Interviewer: How does this nanobody sit on its target, a DUF5611 domain-containing protein from Ferroplasma?

Target: MRTYPVKKTIKINETYVMETLKSRNLEFQQEGDHIISSYPGLKKIELWTDGKKLYVETETDTQYSNPGETIKFFNNLLEALTGYTTKERKKLISK

Starting nanobody: QVQLVESGGGLVQAGGSLRLSCTASGRTISNDPMAWFRQAPGKERDRVSAISESGSSTWYHDSVKGRFTISRDNAKNTVYLQMNSLKPEDTAVYYCAASDLEFNFYLGYYDYWGQGTQVTVSS

In silico complex, binder last:
């Protein structure tokens, strides 16, 4: 499970997460307060929030031949959900 | 800092078995897809096997299918490669690698690499 800080200019909630996935033409299902989606290379992308942080769990498809595209997609999704770029997230995690 | 440390390599006769281990420190690898690579002298580094975060998805290069088994123990922060029915062609330095899906500065999907462990299979 990965935990991400969310920029204070973003009101993160279940609706925001679902709308972000819809804007990327991704199908998803709700399981309680968790939102389950997928992408080529990721069998599962599980997303949930407590209204302050974003929580993420993934299951990689090891059979997928082009993980570079998958990594680009995942980093873009995290930026859209958190408001932080990849570089900013790296700084927030690295001390 | 993140370190991946491989162990379990050595010299073995053809038909024998070895079990490689890769233990991580400075990072919990349960969030990471993991892989084993190998590099023989004069050859490019090739992916041998890969395993998903939970272990539910695995991949094997055709040359090792049925002989090698990748596994993980996330409680021990460790990935394994059980190598059975070893052949001289399996002689190589074996590397453990971890993917950090969110960091793609170099467009590589394996962001952390071990130092490698030598496996030598004599005929």
């Amino acid at each position: 499970m990965r935990t991400y800080p969310v920029k204070k200019t973003i009101k993160i909630n279940e609706t925001y997460v679902m709308e972000t996935l819809k804007s990327r033409n991704l199908e998803f299902q709700q399981e309680g307060d968790h939102i389950i989606s997928s992408y080529p290379g990721l069998k599962k992308i599980e997303l949930w929030t407590d209204g302050k942080k974003l929580y993420v769990e993934t299951e990689t498809d090891t059979q997928y031949s082009n993980p570079g595209e998958t990594i680009k997609f995942f980093n873009n999704l995290l930026e859209a959900l958190t408001g932080y770029t990849t570089k900013e997230r790296k700084k927030l995690i690295s001390k | 800092q993140v370190q991946l440390v491989e162990s379990g390599g050595g010299l073995v006769q053809a038909g024998g078995s070895l079990r490689l281990s890769c233990t991580a420190s400075g990072r919990t690898i349960s969030n990471d897809p993991m892989a084993w690579f190998r590099q023989a002298p004069g050859k490019e580094r090739d992916r041998v096997s890969a395993i998903s975060e939970s272990g539910s998805s695995t991949w094997y290069h055709d040359s090792v299918k049925g002989r090698f088994t990748i596994s993980r123990d996330n409680a021990k922060n460790t990935v394994y490669l059980q190598m059975n029915s070893l052949k001289p062609e399996d002689t190589a330095v074996y590397y453990c690698a971890a993917s950090d899906l969110e960091f793609n500065f170099y467009l590589g999907y394996y962001d952390y690499w071990g130092q490698g462990t030598q496996v030598t299979v004599s005929s």

Designer: Numbering each chain sequentially, CDR1 meets the target's Met1 and Arg2, CDR2 hydrogen-bonds along the target's Thr58 to Gln63, and CDR3 lies against helical residues including the target's Ile71 and Phe74. All structures and binding effects here are model predictions, not experimental findings.

Interviewer: Each trial is compared with the parent, the best design so far. What should the binder's Glu53 to Ser do to engagement?

Designer: Probably weaken it greatly. Glu53 hydrogen-bonds to the target's Thr58 and Thr60, despite the like charge of nearby Glu59. Serine is presumably too short to keep those bonds, and no reliable pose emerges.

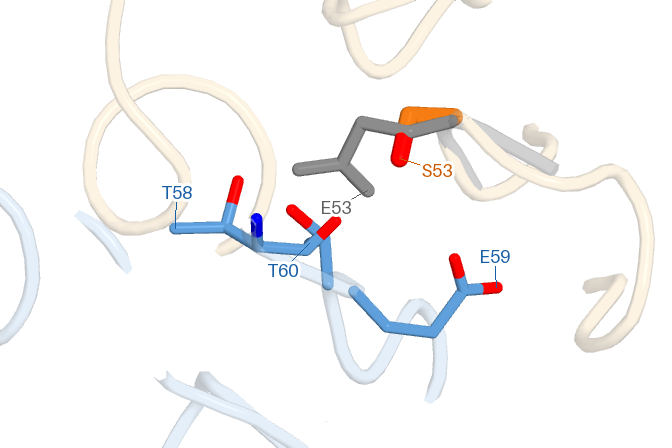
Glu53 to Ser, overlaid on the parent's pose by the target's Thr58, Glu59 and Thr60, with the old side chain gray, the new orange and the target blue. Only one of the repeated predictions is pictured each time, with dashes for its possible hydrogen bonds; the discussion ignores those that don't recur across predictions.

Interviewer: Would Ser52 to Leu be preferred over the parent?

Designer: No, the parent is predicted to bind far better. The binder's Ser52 hydrogen-bonds to the target's Glu59. Leucine offers bulk without a hydroxyl, likely a poor match for that carboxylate, and the variant's placement is uncertain.

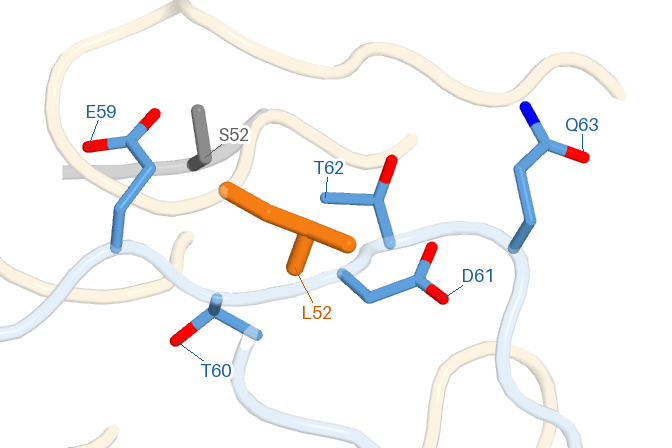
Ser52 to Leu, overlaid on the parent's pose by the target's Glu59 through Gln63.

Interviewer: Does Gly55 to Phe hurt or help?

Designer: It hurts the predicted binding badly, leaving no trustworthy pose. The binder's Gly55 only grazes the target's Glu59, so lost contacts explain little. The loop may need glycine's backbone freedom.

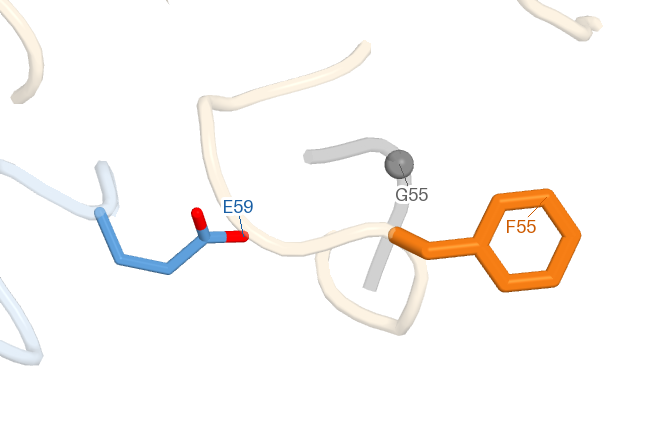
Gly55 to Phe, overlaid on the parent's pose by the target's Glu59.

Interviewer: Would Phe105 to Pro hurt how the binder sticks?

Designer: Yes, it's predicted to. The binder's Phe105 just brushes the target's Thr86, and proline makes no lasting contact. So small a difference suggests an effect on CDR3's shape instead.

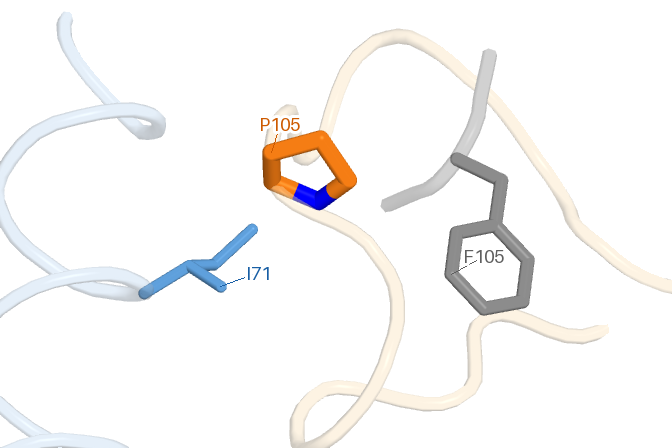
Phe105 to Pro near the target's Ile71, with the parent overlaid on the new pose.

Interviewer: Phe105 to Leu: gain, loss or wash?

Designer: A predicted loss. Leucine brushes the target's Thr86 as phenylalanine does, but the binder's Thr58 loses its backbone hydrogen bond to the target's Gln63. Both replacements remove the aromatic ring, which may support the loop. The starting design remains the parent.

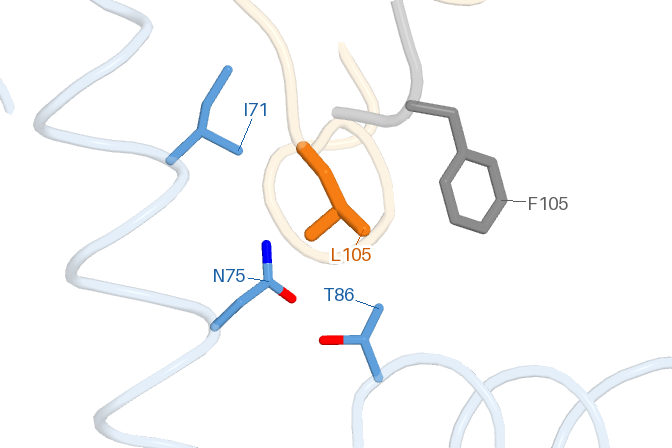
Phe105 to Leu near the target's Ile71, Asn75 and Thr86, with the parent overlaid on the new pose.

Interviewer: What do you expect from Phe103 to Ser?

Designer: Probably stronger engagement, so it becomes the parent. Phenylalanine packs against the target's Lys90, whereas serine only skims Ile71, Asn75 and Lys90. The binder's Asp100 gains a salt bridge to Lys90 and its Ser57 a hydrogen bond to the target's Lys43, though its Asp32 loses the bridge to the target's Arg2. Removing the ring may let CDR3 settle better.

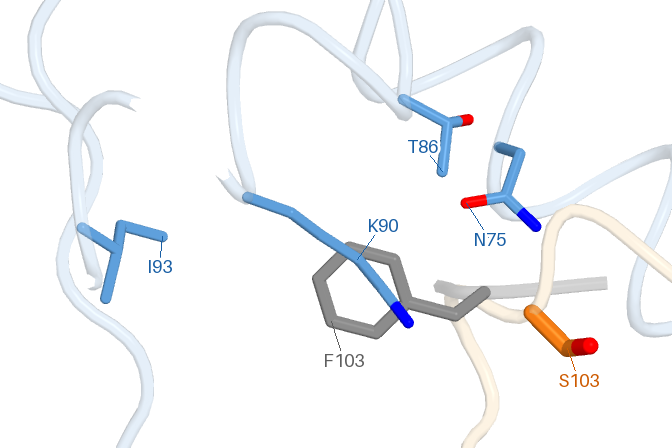
Phe103 to Ser beside the target's Asn75, Thr86, Lys90 and Ile93.

Interviewer: Would Glu102 to Asp be preferred?

Designer: No, the parent should bind much better. There, the binder's Glu102 forms salt bridges with the target's Arg2 and Arg89, hydrogen-bonds to Tyr4 and packs against Leu78. Aspartate gives these up, pairing with the target's Lys90 instead. It has the same charge but one carbon less, so reach seems to matter.

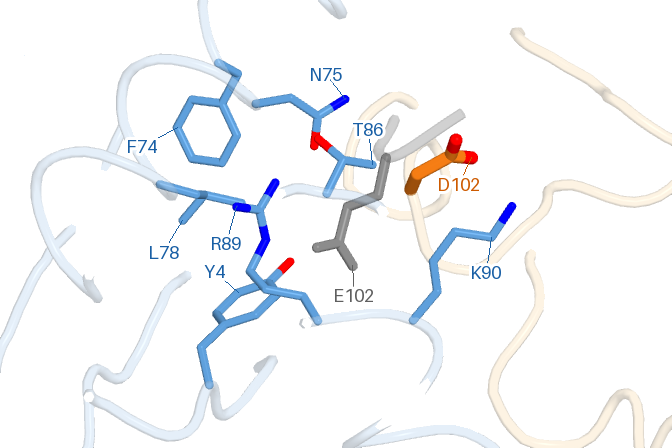
Glu102 to Asp among the target's Tyr4, Phe74, Asn75, Leu78, Thr86, Arg89 and Lys90.

Interviewer: Does Ser54 to Arg hurt or help?

Designer: It helps in the predictions and is carried forward. The binder's Ser54 hydrogen-bonds to the target's Glu59 through both side chain and backbone. Arginine keeps the backbone bond, lies against Glu59 and forms a salt bridge with the target's Glu57. A long, positive side chain plausibly suits this acidic strand.

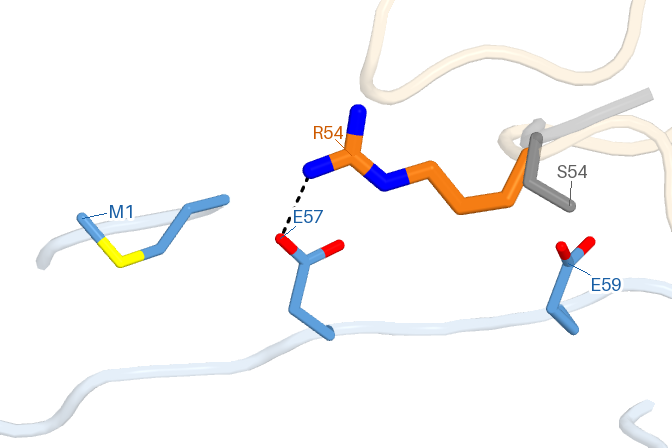
Ser54 to Arg beside the target's Met1, Glu57 and Glu59.

Interviewer: Would Ser30 to Arg hurt?

Designer: Yes, weaker binding is expected. The binder's Ser30 lightly touches the target's Met1, and arginine finds no stable partner. The binder's Ser56 actually gains a backbone bond to the target's Glu59, so the contacts don't explain the decline.

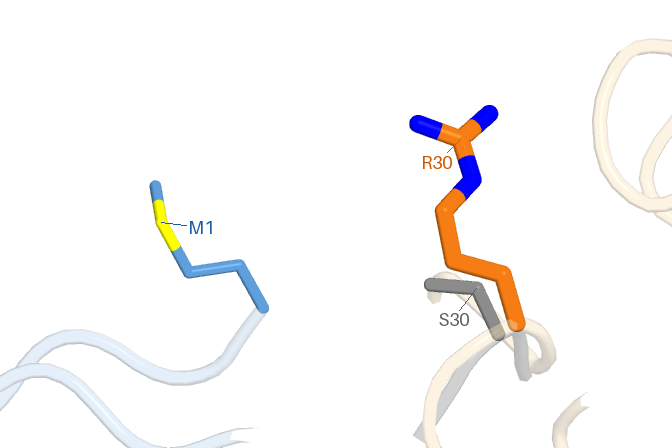
Ser30 to Arg beside the target's Met1.

Interviewer: Asp100 to Ser together with Gly108 to Ser: gain, loss or wash?

Designer: A predicted gain, and both enter the parent. Binder position 100 trades its salt bridge with the target's Lys90 for a backbone hydrogen bond to Arg2, while position 108 stays off the target. The binder's Asp32 recovers its bridge to Arg2, though some hydrogen bonds elsewhere disappear. A firmer hold on Arg2 may be the reason, but neither replacement can be credited alone.

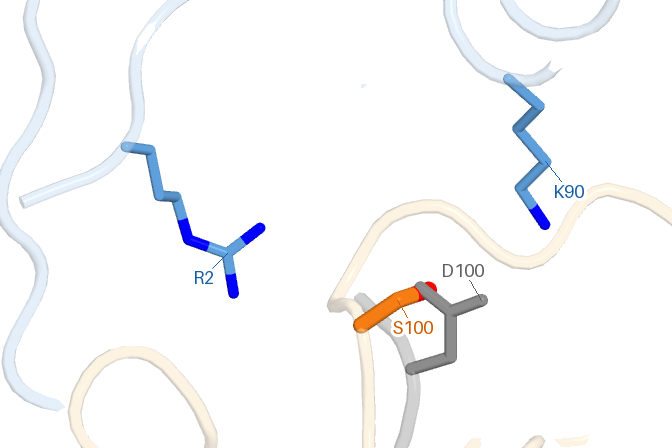
Asp100 to Ser beside the target's Arg2 and Lys90.

Interviewer: What should Pro33 to Leu with Tyr109 to Pro do?

Designer: Probably weaken engagement a great deal. Leucine extends binder position 33's packing from the target's Thr60 to Thr62. Proline at 109 keeps tyrosine's contact with the target's Pro67 but loses Ile71, and the binder's Asp32 lets go of the target's Arg2. Moving a proline could reshape either loop, and the effects can't be separated.

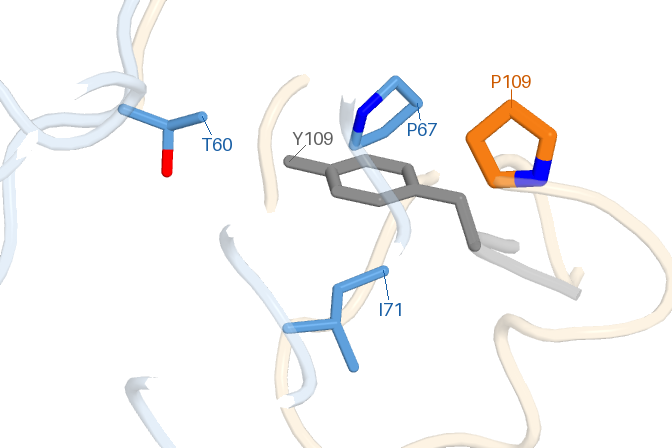
Tyr109 to Pro beside the target's Thr60, Pro67 and Ile71.

Interviewer: Would Ser103 to Trp be preferred?

Designer: No, the parent is predicted to bind better. Tryptophan packs against the target's Thr86 and Lys90, but serine's backbone bond to Asn75 goes, as does the binder's Glu102 contact with the target's Phe74. Serine is favored over both phenylalanine and tryptophan, suggesting that a large ring here disturbs the loop's seating.

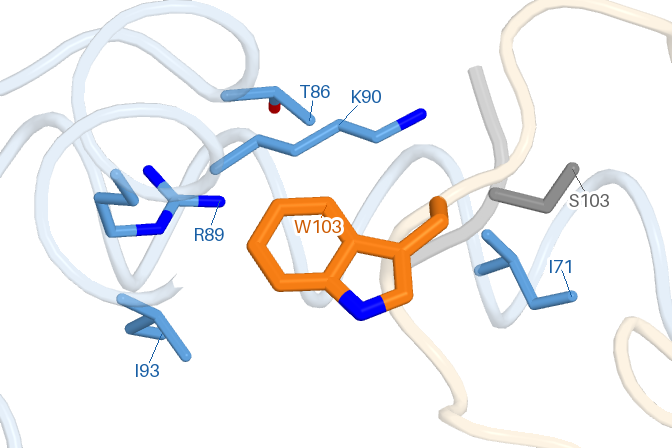
Ser103 to Trp among the target's Ile71, Thr86, Arg89, Lys90 and Ile93.

Interviewer: Does Ala50 to Asn hurt or help?

Designer: It hurts heavily in the model. Both residues pack against the target's Thr62, but the binder's Glu102 loses its salt bridge to the target's Arg2. A larger, polar group may fit poorly here, though the local contacts don't account for so large a drop.

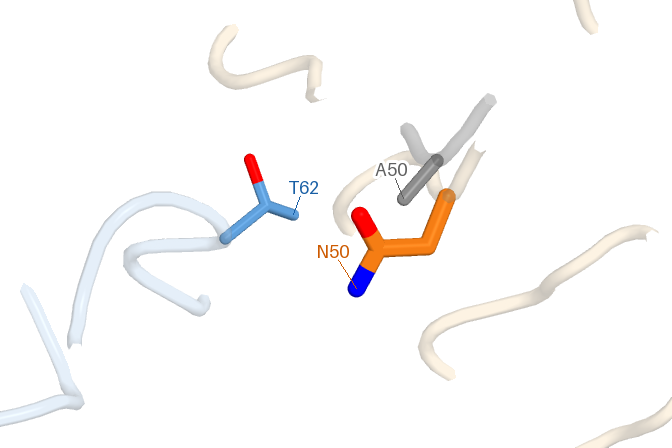
Ala50 to Asn beside the target's Thr62.

Interviewer: Would Ser57 to Lys hurt?

Designer: Yes, it's predicted to hurt severely. The binder's Ser57 sits against the target's Thr62, hydrogen-bonding to its side chain and backbone. Lysine probably can't reproduce that close fit, and the model finds no convincing pose.

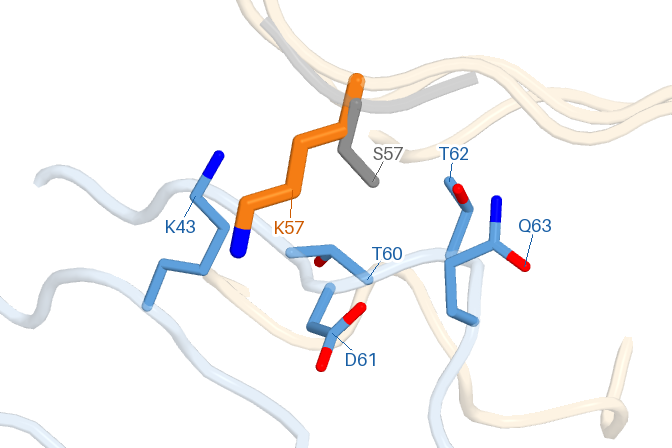
Ser57 to Lys, overlaid on the parent's pose by the target's Lys43 and Thr60 through Gln63.

Interviewer: Ser100 to Pro: gain, loss or wash?

Designer: A large predicted loss. The backbone bond to the target's Arg2 fades to a faint touch, and the binder's Glu102 loses the target's Phe74, Leu78 and Arg89. Proline's rigid backbone likely pulls that glutamate out of position.

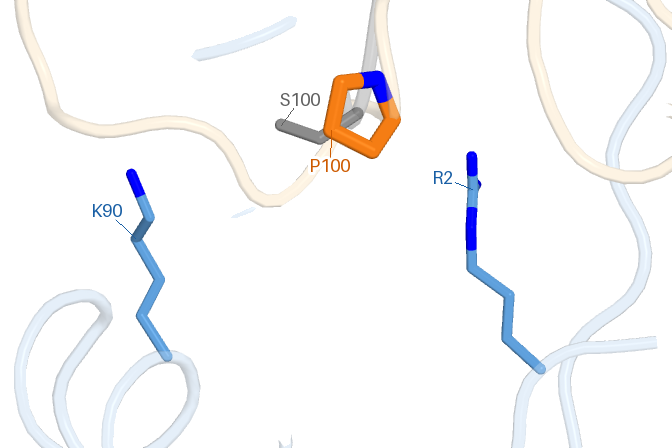
Ser100 to Pro beside the target's Arg2 and Lys90.

Interviewer: What do you expect from Tyr109 to Arg?

Designer: Probably much weaker engagement. The binder's Tyr109 rests on the target's Pro67 and Ile71, whereas arginine merely grazes Thr58 and Thr60, and the pose shifts. That nonpolar patch seems to favor a ring over a charge, which also fits the trial with proline here.

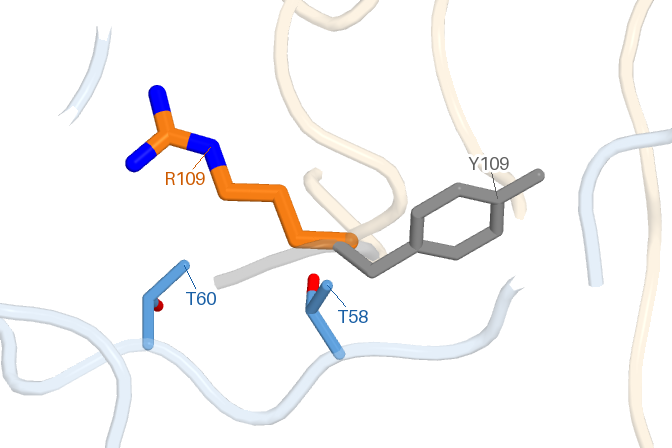
Tyr109 to Arg near the target's Thr58 and Thr60, with the parent overlaid on the new pose.

Interviewer: Which design comes out best overall?

Designer: The one carrying Phe103 to Ser, Ser54 to Arg, Asp100 to Ser and Gly108 to Ser. It is predicted to bind far better than the start, with a confidently modelled interface.

Final nanobody: QVQLVESGGGLVQAGGSLRLSCTASGRTISNDPMAWFRQAPGKERDRVSAISERGSSTWYHDSVKGRFTISRDNAKNTVYLQMNSLKPEDTAVYYCAASSLESNFYLSYYDYWGQGTQVTVSS

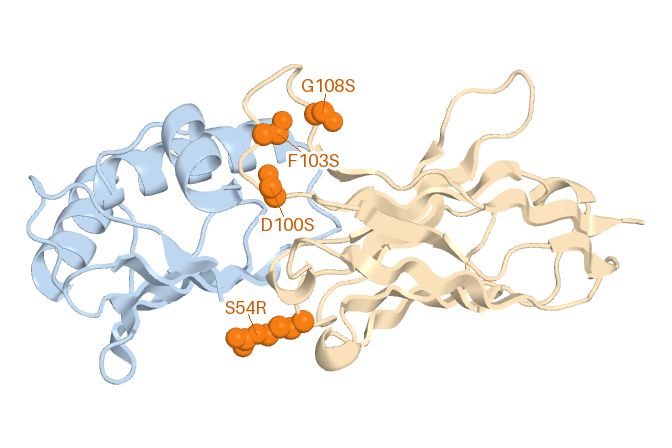
The final complex, with the target pale blue, the binder pale orange and side chains that differ from the start as orange spheres.

Interviewer: What does this target want from a binder?

Designer: In CDR2, the predictions favor small hydroxyl side chains at 52 and 57 for the target's Glu59 and Thr62, glutamate at 53 for its Thr58 and Thr60, and arginine at 54 for its Glu57. They also favor keeping the binder's Ala50 and Gly55 small.

In CDR3, they favor a full-length glutamate at 102 to reach the target's Arg2, Tyr4 and Arg89, a small residue at 103, and tyrosine at 109 against the target's Pro67 and Ile71. The binder's Asn31, Asp32 and Ser100 also hold Arg2, and its Phe105 is worth keeping despite little direct contact.

They disfavor the prolines tried in CDR3, large rings at 103, bulk at CDR2's small residues, and positive charges with no acidic partner in reach.